Designing a minibinder against a ParB family protein

The site poses a problem of mixed chemistry: its helices carry greasy side chains interspersed with acidic ones, so a binder must cover the former without burying the latter unpaired. The target is a ParB/RepB/Spo0J family partition protein from Faecalibaculum rodentium, possibly just one domain of it.

Target sequence: MATSALRELMRNDDRKVIKIPLDEIHHYAGNFYQDTNPEGFQRKAESIALNIEREGLIHPIEVMKDGQGEYTILSGNTRYKAVSLLFERGIGDGTIEALVHERMDEDAALYRVVSANIQREKTSEEVLMEISILGDEYEQLHKEHKITGRKDEYIAAKLGISQRTIRNYRKKDMEAKAKQASAMGQDAKPPRQPEKPRKRRKPRKLSRKAAVDQLHKHVEKLLPMTVRQLEITEKQPIDPKVADHLGQLIHHYVEIHCILEKEKREENKNESLHDQ

Starting binder, 93 residues: GFSDEEIVRLFSNPSFLVRLAENGNPDAFEIVAQLPDEKLEEVIEKVIKSREGQSALFELGRKYARKHGNYRLYVRFLKVFARTALRYIRRNR

All structures and binding changes here are computed, and none is confirmed by measurement. Each variant is built on the current lead and compared with it. Swapped residues belong to the binder, and the partners they touch belong to the target.

Q: L78 rests on target L230, G247 and I250, while K79 and R93 form salt bridges with E234 and E220. Does L78E/K79P/R93N bind better or worse?

A: Far worse, by prediction, and no reliable complex emerges. A charge in a greasy patch, a proline in helix 6 and the removal of salt bridges could all contribute.

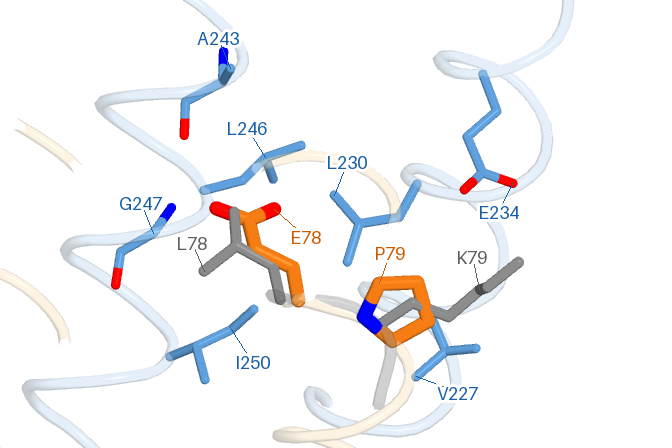
L78E and K79P near target L230, E234 and I250, with old side chains gray, new ones orange and target residues blue. Only one of the repeated predictions is pictured each time, with dashes for its possible hydrogen bonds; the text goes by what most predictions agree on, which may be fewer bonds.

Q: L86, also in helix 6, lies against target P224. Is L86Y likely to hurt the interaction?

A: Yes, it likely does. Tyrosine reaches L223 as well, but the binder shifts, separating its Y71 from target I238 and its A85 from V254. The ring may be too bulky here.

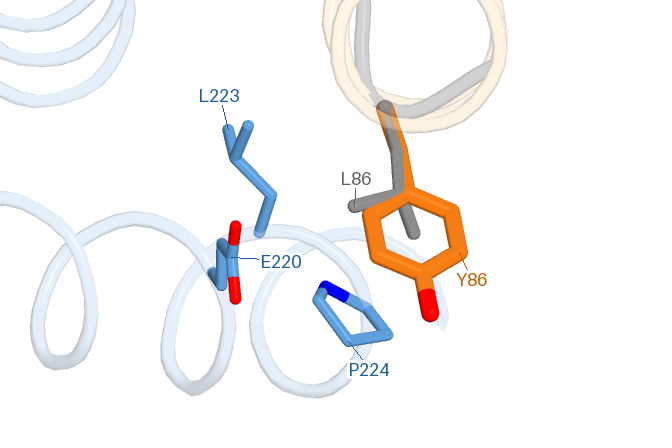
L86Y beside target E220, L223 and P224.

Q: R83 leans on target V227. True or false: R83E costs some binding.

A: False; predicted binding is about the same. Glutamate still touches V227, despite the like charge of E231 nearby, suggesting that this contact depends on the side chain's carbon stem.

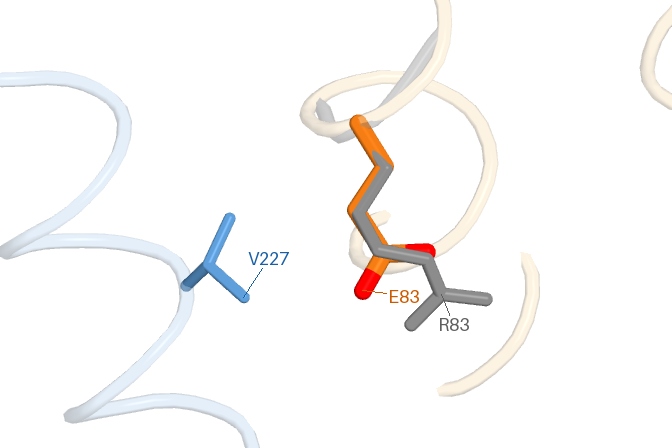
R83E beside target V227.

Q: E52 has no steady partner, and R72 only grazes target E234 and I238. Would E52D/R72V bind better or worse?

A: Worse; modelled binding drops. Neither new residue holds a contact, and binder A85 loses V254. Valine suits helices poorly and removes a positive charge near E234, though the swaps cannot be judged separately.

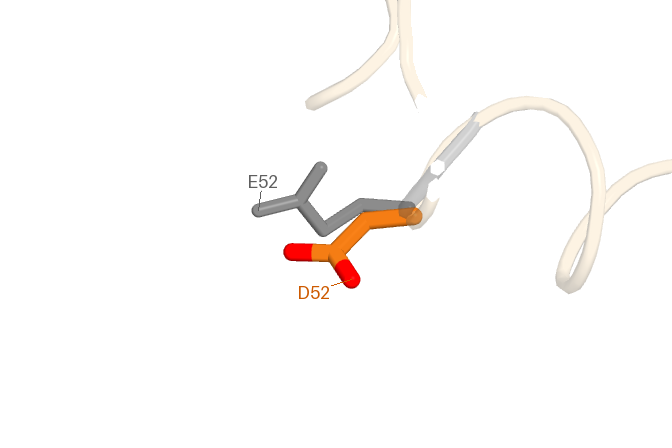
E52D, with no target residue close enough to draw.

Q: F58 sits on target H251, L78 on L230, G247 and I250, and K79 pairs with E234. Might F58Y/L78S/K79R hurt?

A: Yes, binding is expected to weaken, and the model finds no convincing placement. Small, polar serine would leave leucine's greasy patch uncovered, a plausible but unisolated cause.

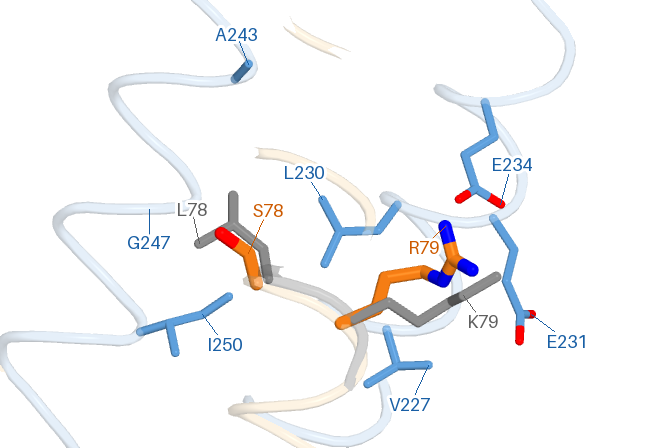
L78S and K79R near target L230, E231, E234 and I250.

Q: D27, in helix 3, makes no lasting target contact. True or false: D27N costs some binding.

A: False; it gains predicted binding and becomes the current lead. Asparagine has no partner either, but the binder shifts and its S55 hydrogen-bonds to target H251. Shedding negative charge may help near an acidic surface; the local contacts offer no explanation.

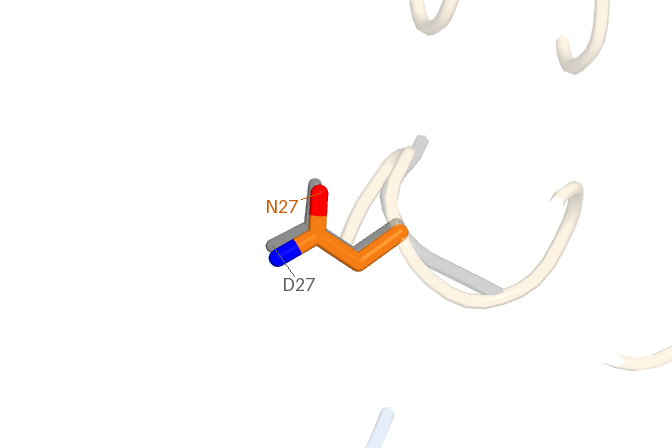
D27N, with no target residue within drawing range.

Q: Near the binder's N-terminus, F2 touches target L6, S15 touches I133, and F16 touches L6 and M10. Is F2D/S15D/F16H better or worse?

A: Neither; it is computed to be about the same, and the lead stays. The binder shifts, both aspartates lack partners, and histidine only brushes M10. The old contacts apparently contribute little in this arrangement.

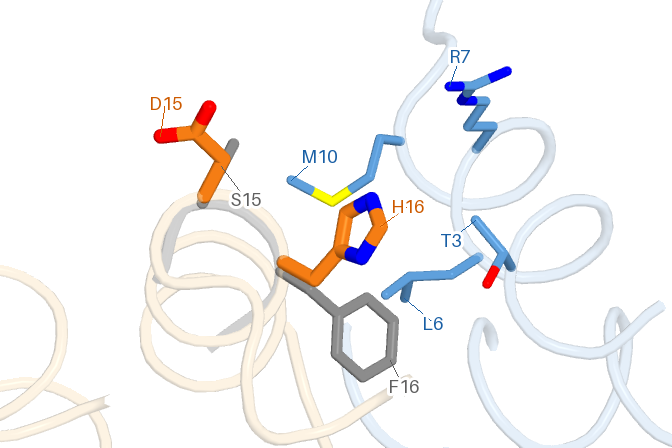
S15D and F16H near target L6, R7 and M10.

Q: I48 in helix 4 meets target V254, and A82 in helix 6 meets I250. Could I48P/A82N harm the interaction?

A: Yes, predicted binding falls sharply, with no dependable pose. Proline may disrupt its helix, and asparagine may crowd a polar group into a tight hydrophobic spot.

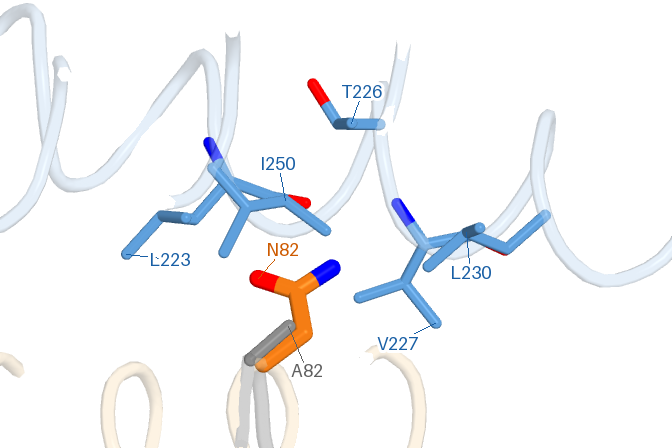
A82N near target L223, V227, L230 and I250.

Q: R51 forms a salt bridge with target E255 and touches I259, while R66 pairs with D244. True or false: R51K/R66H costs some binding.

A: True, the model predicts a loss. Lysine scarcely reaches E255, and histidine offers D244 a hydrogen bond in place of the salt bridge. Arginine's reach and charge probably matter at one or both positions.

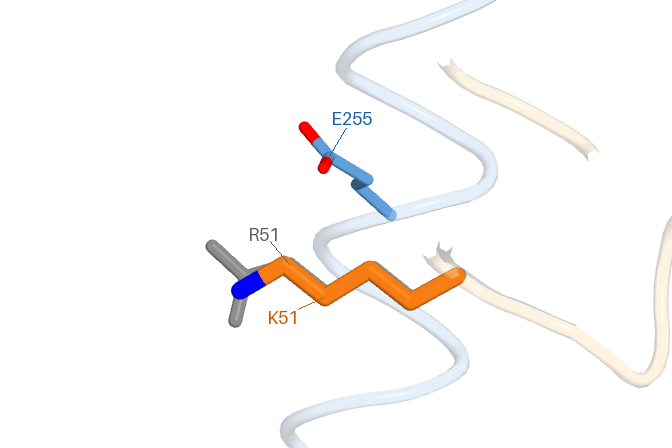
R51K beside target E255.

Q: I31, in helix 3, just skims target L9. Does I31M bind better or worse?

A: Neither, by prediction, so it is not kept. Methionine finds no steady partner. As the binder shifts, its F16 gains target V114 and its V75 gains L230, while its F11 loses L6, changes that may offset each other.

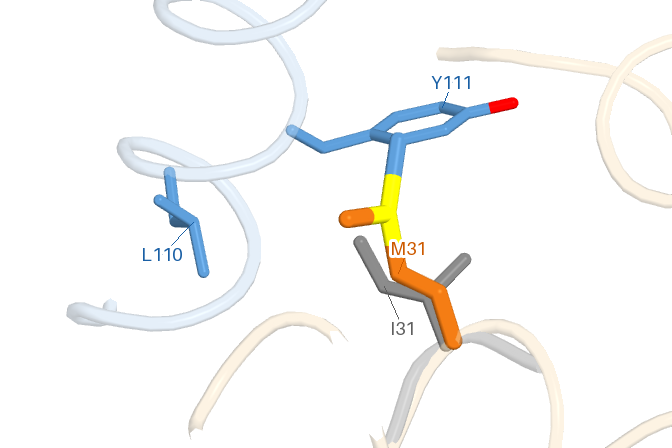
I31M near target L110 and Y111.

Q: N92, late in helix 6, has only a glancing contact with target E261. Is N92S likely to hurt?

A: Yes, it is expected to. Serine does hydrogen-bond to H257, so the contacts leave the drop unexplained.

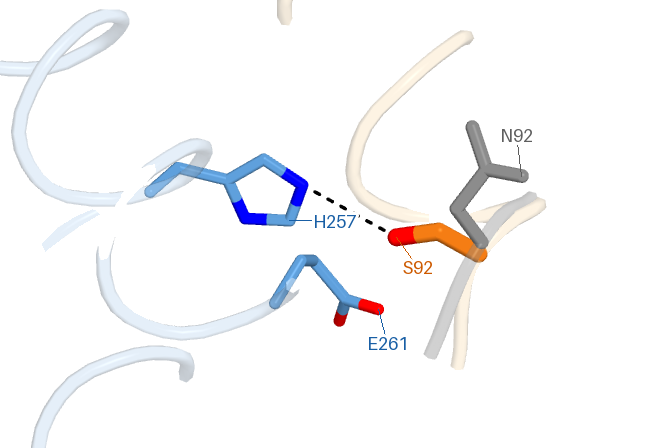
N92S near target H257 and E261.

Q: E6 has no steady partner, Q54 grazes target H251, V254, E255 and C258, and K79 touches L230 and pairs with E234. True or false: E6Q/Q54Y/K79R costs some binding.

A: False; computed binding improves, and this becomes the lead. Q6 lightly touches A29, E106 and L110, Y54 lies on H251 and V254, and R79 keeps the E234 bridge while contacting E231. The binder shifts, bringing its F2 onto target A29 and F32 and its R9 into a salt bridge with E106. Removing a negative charge near E106 may help, though no swap is tested alone.

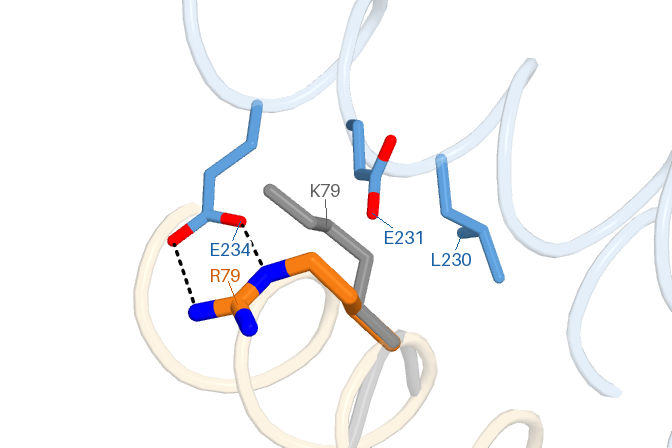
K79R near target L230, E231 and E234.

Q: In helix 5, Y54 covers target H251 and V254, and F58 covers G247, I250 and H251. Is Y54Q/F58L better or worse?

A: Better; predicted binding improves and both swaps carry forward. The restored glutamine touches V254 and leucine touches H251, while binder R62 and K67 gain salt bridges to target D244 and E121. Smaller side chains may let the helix settle differently, and the tyrosine appears dispensable.

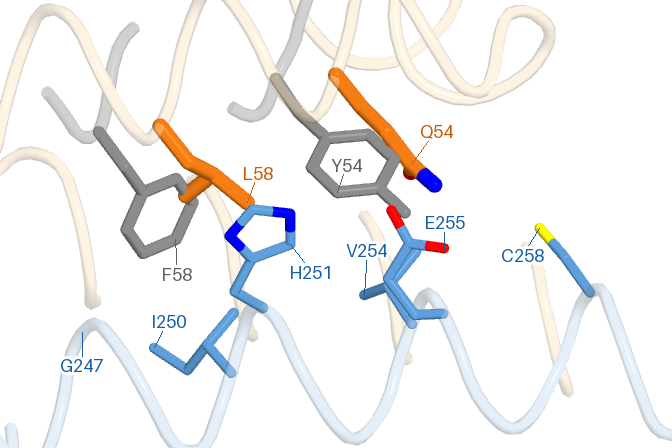
Y54Q and F58L near target I250, H251 and V254.

Q: S55 hydrogen-bonds to target H251, and A85 hardly reaches L223 and V254. Would S55N/A85L hurt?

A: No, it should actually help, by prediction, and it takes the lead. N55 hydrogen-bonds to E255, and L85 nestles against L223, Y253 and H257. Binder Y88 also gains H257, although binder R62 loses its salt bridge. Leucine plausibly fills space that alanine leaves empty, but asparagine may share the credit.

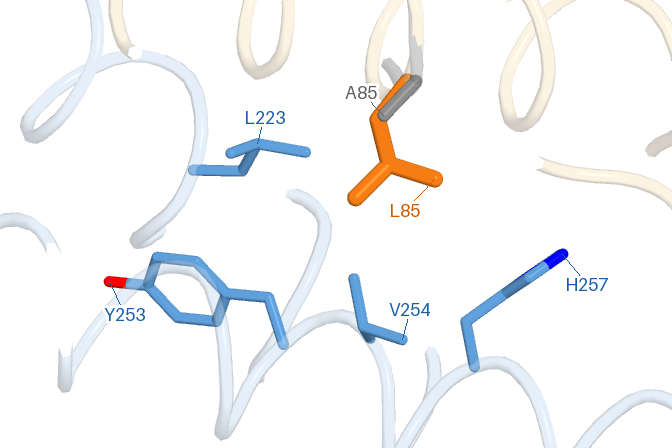
A85L among target L223, Y253, V254 and H257.

Q: N25, in a loop, touches target I118 and hydrogen-bonds to its backbone. True or false: N25Y costs some binding.

A: False; modelled binding is retained without a gain, so the lead stands. Tyrosine contacts I118 and R120, perhaps making up for the lost hydrogen bond.

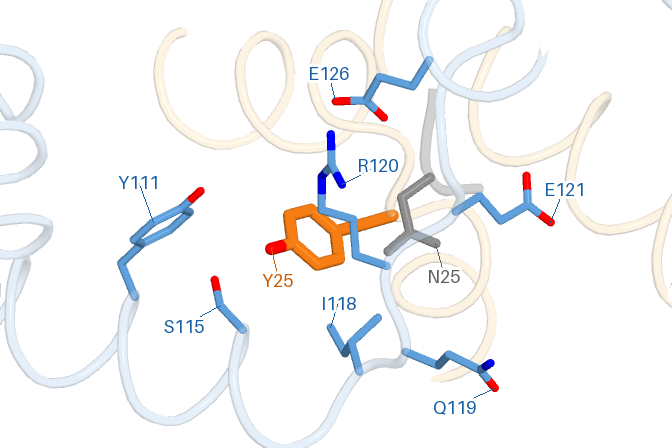
N25Y near target I118 and R120.

The best design overall carries E6Q/D27N/S55N/F58L/K79R/A85L and is predicted to bind far better than the start, with a confidently modelled interface.

Final sequence: GFSDEQIVRLFSNPSFLVRLAENGNPNAFEIVAQLPDEKLEEVIEKVIKSREGQNALLELGRKYARKHGNYRLYVRFLRVFARTLLRYIRRNR

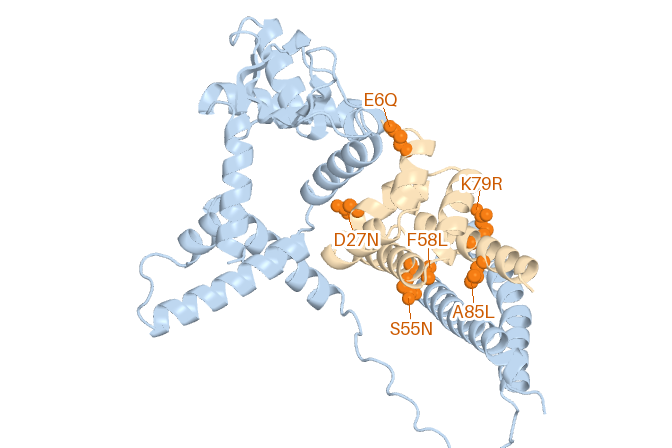
The final complex, with the target pale blue, the binder pale orange and side chains that differ from the start as orange spheres.

The predictions favor a hydrophobic face on binder helix 6. Y71, V75, L78, F81, L85 and L86 cover the target surface that includes L223, P224, L230, I238, A243, I250 and Y253, with help from binder L58. Leucine suits positions 78 and 85, and beats tyrosine at 86. Around this core, they favor long positive side chains: binder R51, R66, R79 and R93 pair with target E255, D244, E234 and E220.

A further patch places binder F2, L10, F16 and L20 against target F32, L110, Y111, V114 and I118, with binder R9 bridging to E106 and D107, although the evidence that those hydrophobic side chains are needed is weaker. Neutral amides at binder positions 6 and 27 accompany predicted gains, and asparagine is preferred to serine at 92. Judging from variants with combined swaps, avoid helical prolines, polar residues at 78 and 82, and replacing the arginines at both 51 and 66.